The target is a cupin domain-containing protein from Alphaproteobacteria.

Target sequence: MAKVIRVSDKSDIQEAPGLDAVAELGIEYGVLAEMPARGLSFAKGRVPSGGTVPMHAGPGDYALFVTAGSGFLTLYNAEGAETDRLRYAPGDLILFPPNSQHGWINDAETDFEWFGVDIAAG

Starting nanobody (both chains are numbered sequentially): QVQLQESGGGLVQPGGSLRLSCAASGFTLSKYEMRWYRQAPGEEREFVAFILPVTGTTNYADSVKGRFTISRDNGKNTLYLQMNSLKPEDTAVYFCVAELPNFPGSWGQGTQVTVSS

In silico complex, binder last:
Amino acid sequence: MAKVIRVSDKSDIQEAPGLDAVAELGIEYGVLAEMPARGLSFAKGRVPSGGTVPMHAGPGDYALFVTAGSGFLTLYNAEGAETDRLRYAPGDLILFPPNSQHGWINDAETDFEWFGVDIAAG
Amino acid sequence: QVQLQESGGGLVQPGGSLRLSCAASGFTLSKYEMRWYRQAPGEEREFVAFILPVTGTTNYADSVKGRFTISRDNGKNTLYLQMNSLKPEDTAVYFCVAELPNFPGSWGQGTQVTVSS
């Protein structure tokens, strides 16, 4: 049966629990749906205005669609040094191969928000 | 402050059972993908089991399927691993991990399980 999940509606958001885990990265995050048989997880995230997110990565592929806000994606080399800053904006699709070291700078006066799909490492 | 504390390890004979606990503080355990890993001396960490936050779907490594059961008690904010029919090969330090997609996991300090005749 088809389901409608409204990503932009805060009444449907499960905000990430545990202020300490979110505070360590500066991210609010909530899992919206799962398709376990296909290794898929669907989530939304937010970085408040003025926030920065340090270098991090996940073991799977991640597809991120920017739903609100503009700022910078920071990229890193294997030694952990920042190599690039790429501007993002609403409507952008950002693809992260496994173990892609990255971070965020939300230098705007509004929140950075996204919808994301995590594809489990196979 | 996010913390995971494992307990319940110990020495057990082959064929025995243990239940490991992982108490979470500083976050709501049921909103995370929770995992058990284990590491034997001189070996890499090995996946054991996970439980997903929304569906509650579980999955197990082939080496433990049918013998181990992952579960959680949301009222106690605690993850469990019931280990039955233990074998010497199950000897390892067992870790619980809280994960979200595309983020580093938060790891406990581990609890030793030793299966010895």

All structures and binding effects below are predictions, obtained by evaluating computer-modelled interfaces rather than by experiment.

## Variant 1: Y32 and P101

Together, Y32->Q and P101->L had a strongly negative predicted effect relative to the starting design, the first incumbent. Binder Y32 in CDR1 had rested against target P17, and P101 in CDR3 against target Y29 and D118. The variant could not be placed reliably, so its new contacts were unknown. Leucine is larger than proline and leaves the backbone more flexible, which may have unsettled CDR3, but either substitution could have been responsible.

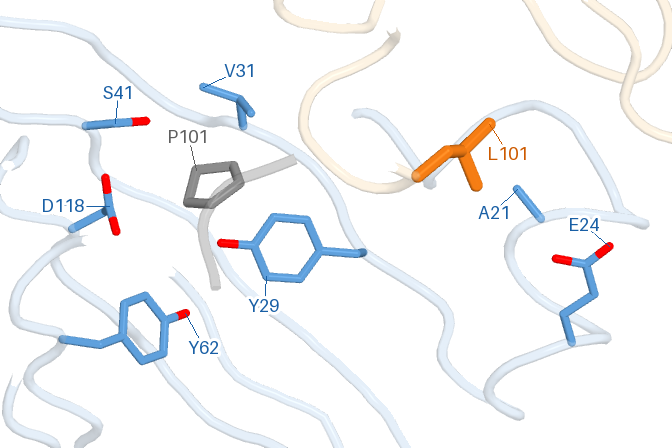
P101->L is laid onto the earlier pose near target Y29, V31 and D118, with the old side chain gray, the new one orange and target residues blue. The close-ups each come from a single predicted structure, whose polar contacts are dashed; only those that persist from model to model count as bonds in the text.

## Variant 2: K31 and L52

The predicted effect of K31->G with L52->P was strongly negative. Binder K31 in CDR1 had made no consistent contact, whereas L52 in CDR2 had lain against target E34 and the helical P36. No dependable binding mode emerged. Proline shortens the side chain and removes a backbone hydrogen-bond donor, so it plausibly distorted CDR2, although glycine could also have loosened CDR1.

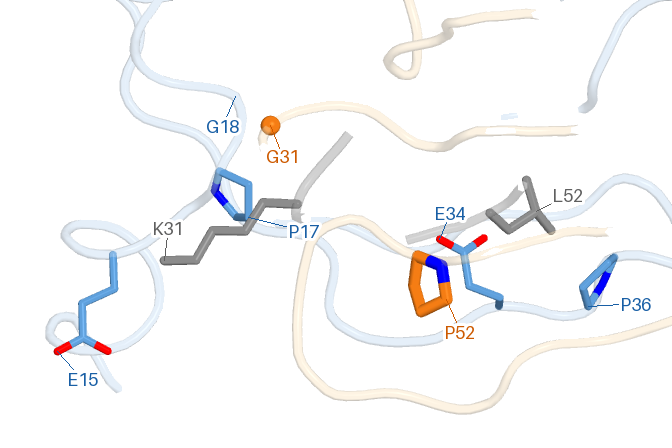
K31->G and L52->P are shown with target P17, G18, E34 and P36.

## Variant 3: G26 and F103

Combining G26->F and F103->Y gave a negative predicted effect. Binder G26 in CDR1 had only grazed target G18, while F103 in CDR3 had nestled among target L25, I27, Y29 and H56. The variant's position was uncertain. A tyrosine hydroxyl may have been costly in those largely nonpolar surroundings, or CDR1 may have needed the flexibility of glycine.

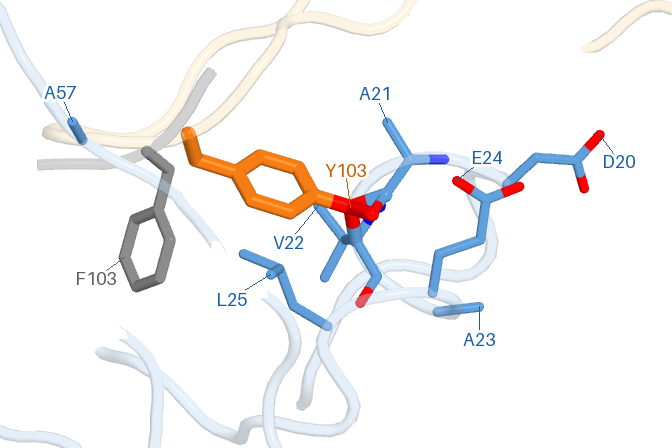
F103->Y is shown near target V22, E24 and L25.

## Variant 4: L52 and L100

For L52->K and L100->M, the predicted effect was negative. The binder's leucines had supplied hydrophobic contact, L52 with target E34 and P36, and L100 in CDR3 with target Y29. Lysine might in principle pair with E34, but the model gave no trustworthy arrangement to support that. Both replacements are unbranched and flexible, and may have fitted less snugly than leucine.

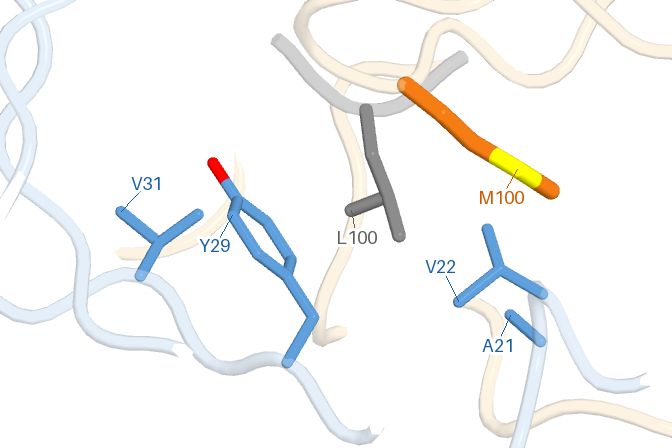
L100->M is shown beside target V22, Y29 and V31.

## Variant 5: K31

On its own, K31->R had an essentially neutral predicted effect, and the incumbent stayed. Where lysine had lacked a regular partner, the binder's arginine lay against target G18 and D20 and hydrogen-bonded to the backbone of target L19. However, the nanobody shifted, and its Y32 lost contact with target P17. The gain and the loss may have cancelled, so new contacts need to be weighed against the whole interface.

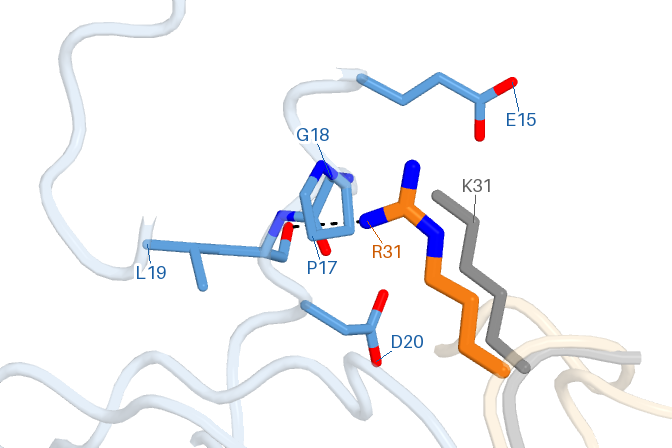
K31->R is shown with target P17, G18, L19 and D20.

## Variant 6: T55 and P101

The pair T55->R and P101->A had a negative predicted effect. Binder T55 in CDR2 had hydrogen-bonded to target E34 through both backbone and side chain, and P101 had sat against target Y29 and D118. The variant found no well-defined placement. Arginine complements glutamate in charge but may have been too long to replace threonine's close-range bond, while alanine gave up proline's rigidity and some of its surface.

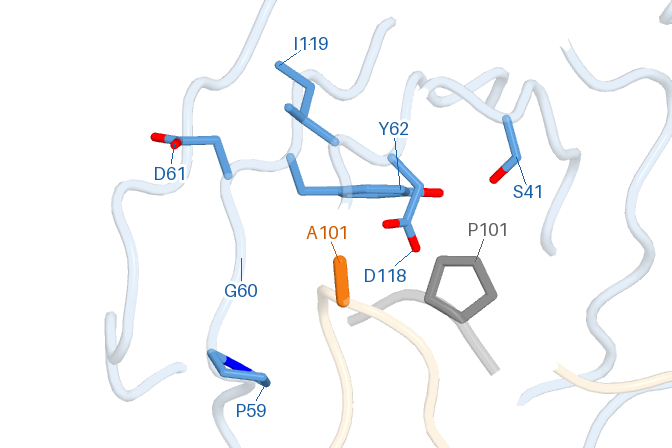
P101->A is shown near target S41, Y62 and D118.

## Variant 7: T28 and Y32

With T28->K and Y32->R, both in CDR1, the predicted effect was positive, and this variant became the incumbent. Binder position 28 had no persistent partner before or after. Y32 had leaned on target P17, whereas R32 only brushed target V22. These contacts did not explain the gain. Added positive charge may have suited the acidic target residues D20 and E24, but neither substitution was tested alone.

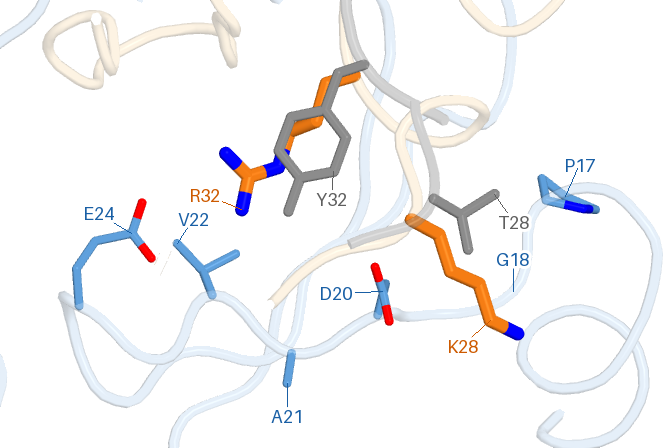
T28->K and Y32->R are shown with target P17, D20, V22 and E24.

## Variant 8: L52 and V54

Against the new incumbent, L52->A with V54->I was negative in its predicted effect. Binder L52 had covered target E34 and P36. V54, also in CDR2, had fitted against target V31, A33 and E34, with a backbone hydrogen bond to E34. The modelled complex was too uncertain to show new contacts. Alanine may have left a gap, and isoleucine's extra carbon may have crowded the target strand.

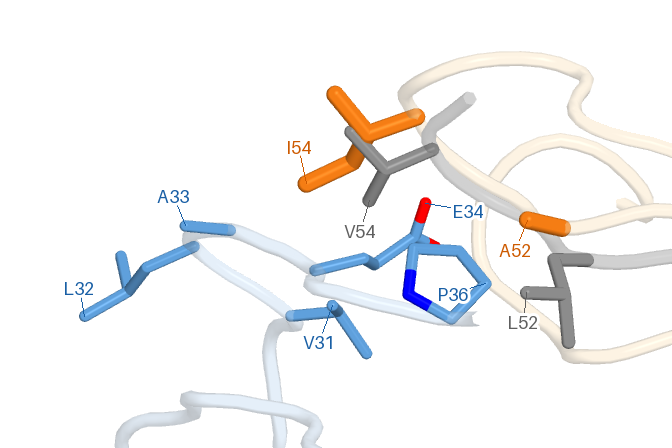
L52->A and V54->I are shown with target V31, A33, E34 and P36.

## Variant 9: V54 and T55

A strongly negative predicted effect followed from V54->I and T55->D. Both binder residues had hydrogen-bonded to target E34, and the variant had no reliable docking position. Aspartate would put a negative charge beside that glutamate, so repulsion was a reasonable explanation. The larger side chain at position 54 may also have contributed.

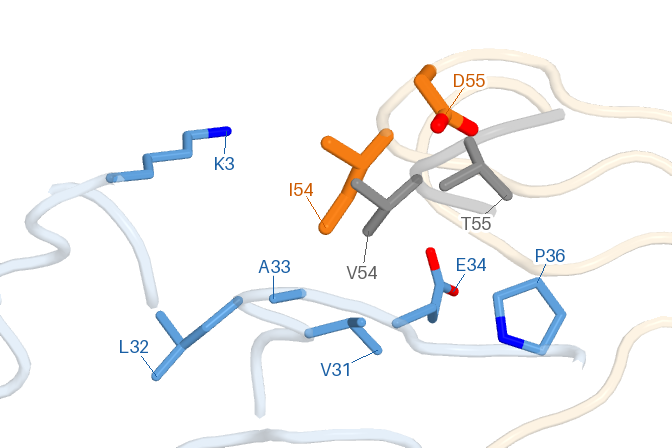
V54->I and T55->D are shown near target V31, A33 and E34.

## Variant 10: V54

The single substitution V54->Y produced a strongly negative predicted effect. The binder's valine had lain close enough to target V31, A33 and E34 for its backbone to bond to E34. With tyrosine, the model no longer settled on a convincing complex. This variant isolated position 54 and suggested that there was little room there, in keeping with both isoleucine variants.

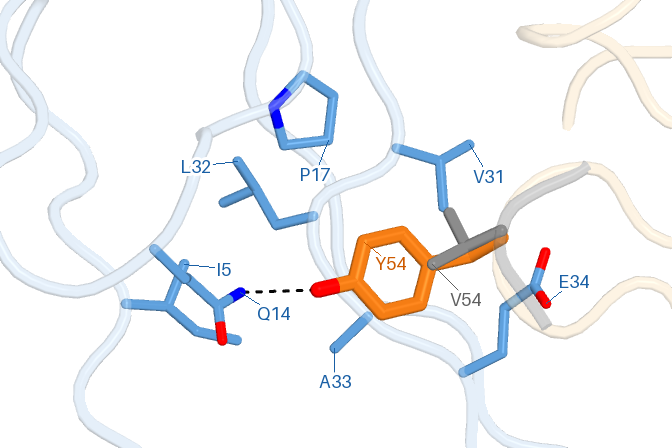
V54->Y is shown among target Q14, P17, V31 and E34.

## Variant 11: V54 and T55

When V54->H was paired with T55->N, the predicted effect was strongly negative. The original binder residues had held target E34 through hydrogen bonds, and no secure placement was found for their replacements. Histidine is bulkier than valine, and asparagine reaches farther than threonine. Both can form hydrogen bonds, so the difficulty was perhaps one of shape.

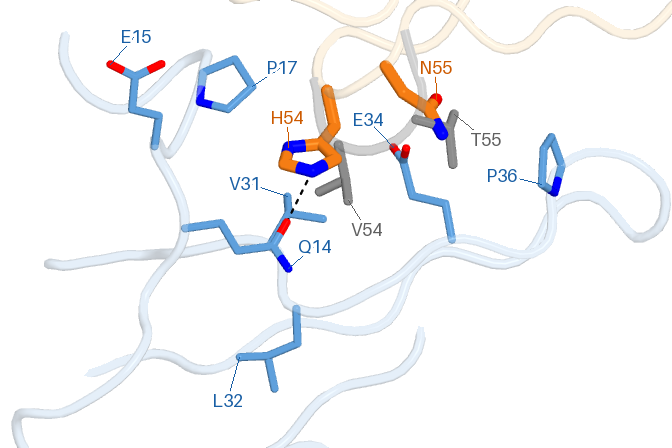
V54->H and T55->N are shown with target V31, E34 and P36.

## Variant 12: K31 and P53

K31->F and P53->R jointly had a strongly negative predicted effect. In the incumbent, binder K31 had made only glancing contact with target P17 and V31, while P53 in CDR2 had pressed against target V31 and E34. The variant's orientation was unresolved. Arginine may have disrupted a compact turn shaped by proline, and phenylalanine removed a positive charge from CDR1.

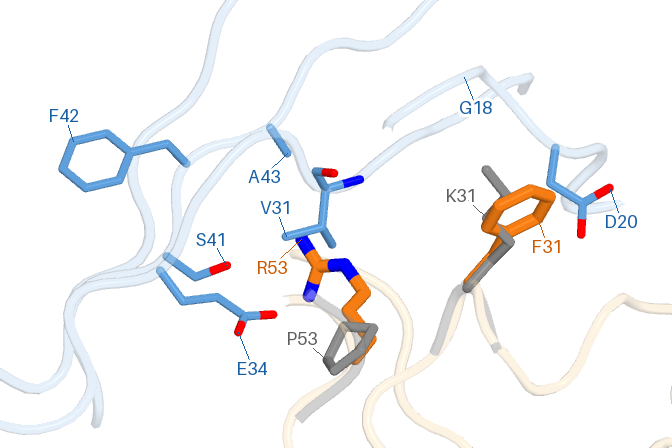
K31->F and P53->R are laid onto the earlier pose near target D20, V31 and E34.

## Variant 13: P104

The predicted effect of P104->W in CDR3 was positive, making it the new incumbent. The binder's proline had scarcely reached target H56 and A57. Tryptophan spread over the target loop at A57, G58 and P59, hydrogen-bonded to target N99, and formed a backbone-to-backbone hydrogen bond with A57. Its broad ring and its backbone NH, which proline lacks, probably both helped.

Neighbouring binder residues also adjusted. P101 gained a backbone hydrogen bond to target Y29 and contact with target V31, while F103 exchanged target I27 and Y29 for V22.

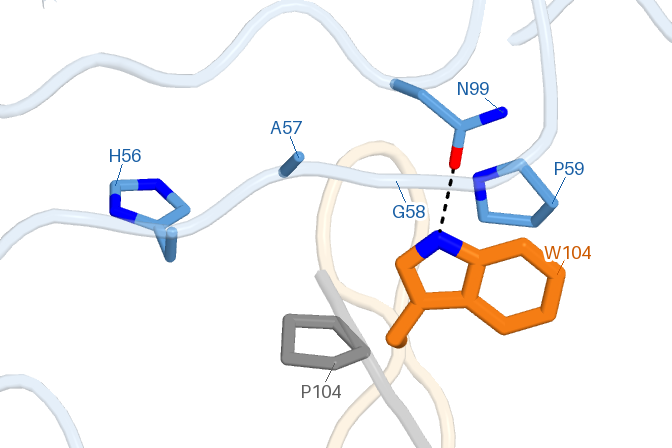
P104->W is shown with target A57, G58, P59 and N99.

## Variant 14: L100 and F103

Introducing L100->E and F103->Q had a strongly negative predicted effect. Binder L100 had rested on target V22 and Y29, and F103 on target V22, E24, L25 and H56. No credible bound arrangement remained. Polar replacements probably matched this largely hydrophobic surface poorly, and glutamate also brought a negative charge toward an acidic region.

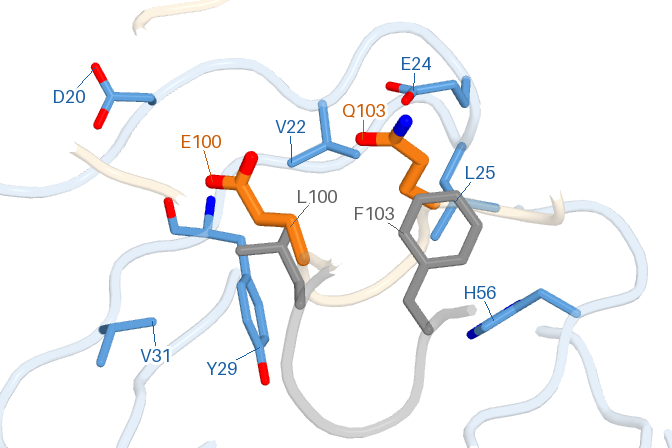
L100->E and F103->Q are laid onto the earlier pose near target V22, E24, L25 and Y29.

## Variant 15: K31 and T57

For K31->R with T57->S, the predicted effect was positive, and both were carried forward. Binder K31 had by now come to touch target D20. Arginine kept that contact, adding a salt bridge to D20 and a hydrogen bond to the backbone of target G18. In CDR2, S57 met target P36 as threonine had. Elsewhere, binder P101 reached target A43, and binder N102 formed a backbone-to-backbone hydrogen bond with target G58.

The salt bridge was an appealing explanation, but K31->R alone had been neutral in variant 5. The difference could have come from serine or from the substitutions adopted in between.

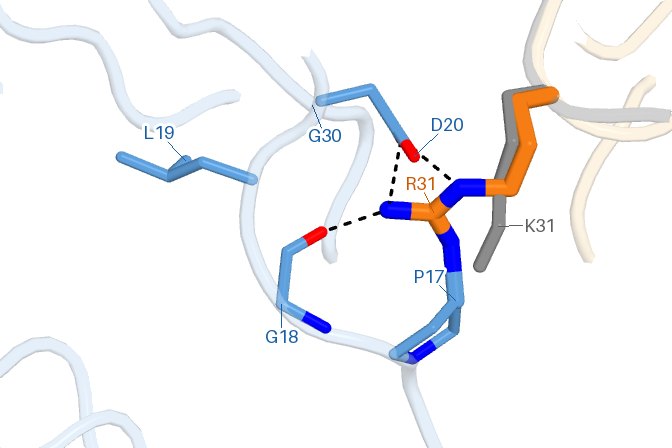
K31->R is shown with target G18, L19 and D20.

## Variant 16: E99

Reversing a CDR3 charge with E99->R gave a positive predicted effect and a new incumbent. The binder's glutamate had only skimmed target P59. Arginine lay along P59 and formed a salt bridge with target D118. The likely benefit was that a charge able to repel D118 had been replaced by one that paired with it.

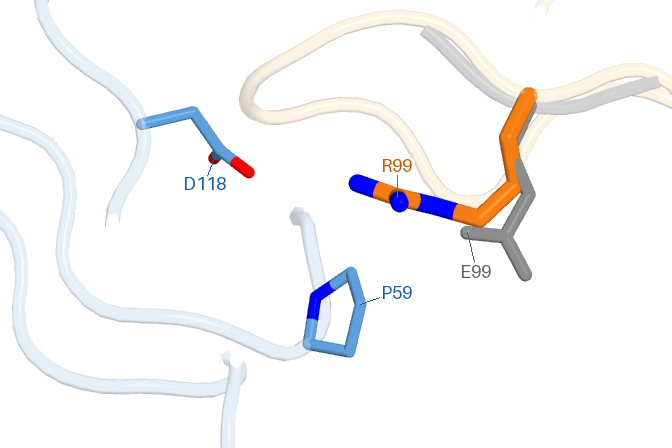
E99->R is shown with target P59 and D118.

## Variant 17: R32 and F103

The predicted effect of R32->N with F103->L was strongly negative. In the incumbent, binder R32 formed a salt bridge with target E24, and F103 lay against target E24, L25 and H56. The variant could not be positioned with confidence. Asparagine cannot supply the positive charge, and leucine lacks the flat aromatic face, so either loss may have mattered.

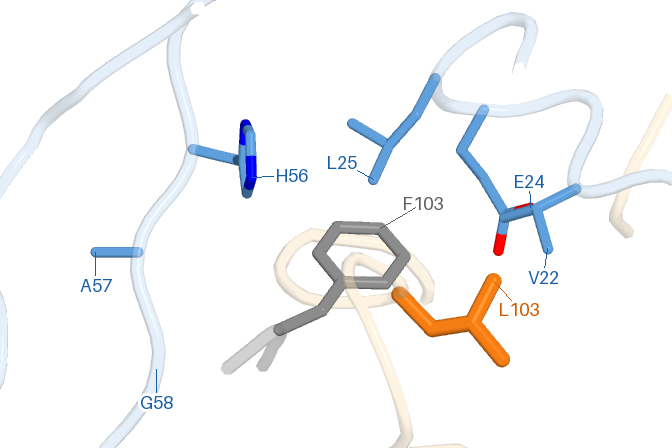
F103->L is laid onto the earlier pose near target E24, L25 and H56.

## The resulting design

Variant 16 was the best overall, carrying T28->K, K31->R, Y32->R, T57->S, E99->R and P104->W. Its interface was modelled with confidence, and its predicted binding was far better than that of the starting design.

Final sequence: QVQLQESGGGLVQPGGSLRLSCAASGFKLSRREMRWYRQAPGEEREFVAFILPVTGSTNYADSVKGRFTISRDNGKNTLYLQMNSLKPEDTAVYFCVARLPNFWGSWGQGTQVTVSS

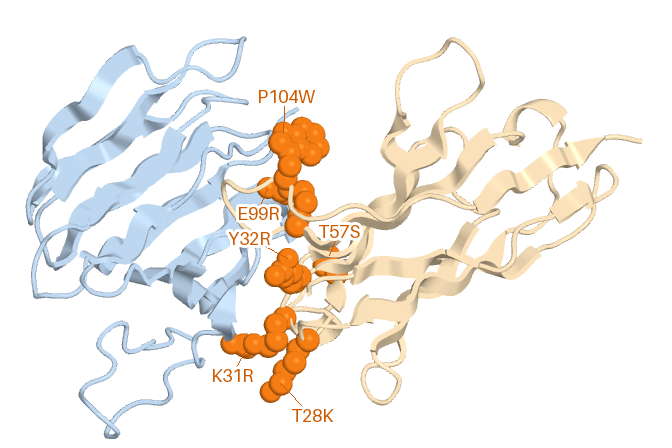
The whole final complex is shown with the target pale blue, the binder pale orange and the side chains that differ from the start as orange spheres.

## What the predictions favor

The predictions favored positive charge facing the target's acidic residues, with binder R31 at D20, R32 at E24 and R99 at D118. They also favored tryptophan at binder position 104, covering the target loop from A57 to P59. R99 and W104 had the clearest support, since each gave a gain as a single substitution.

In CDR3, the favored designs kept hydrophobic L100 and rigid P101 against target Y29, and aromatic F103 against target L25 and H56. Binder N102, which was never varied, hydrogen-bonded to target G58, H102 and D118. In CDR2, they kept L52, P53, a small V54 and a hydrogen-bonding T55 around target V31, E34 and P36.

The clearest thing to avoid was a bulky residue at binder position 54. On the weaker evidence of paired substitutions, the predictions also argued against replacing P53 or P101, altering L52 or T55, putting negative charge beside target E34, and making positions 100 and 103 polar.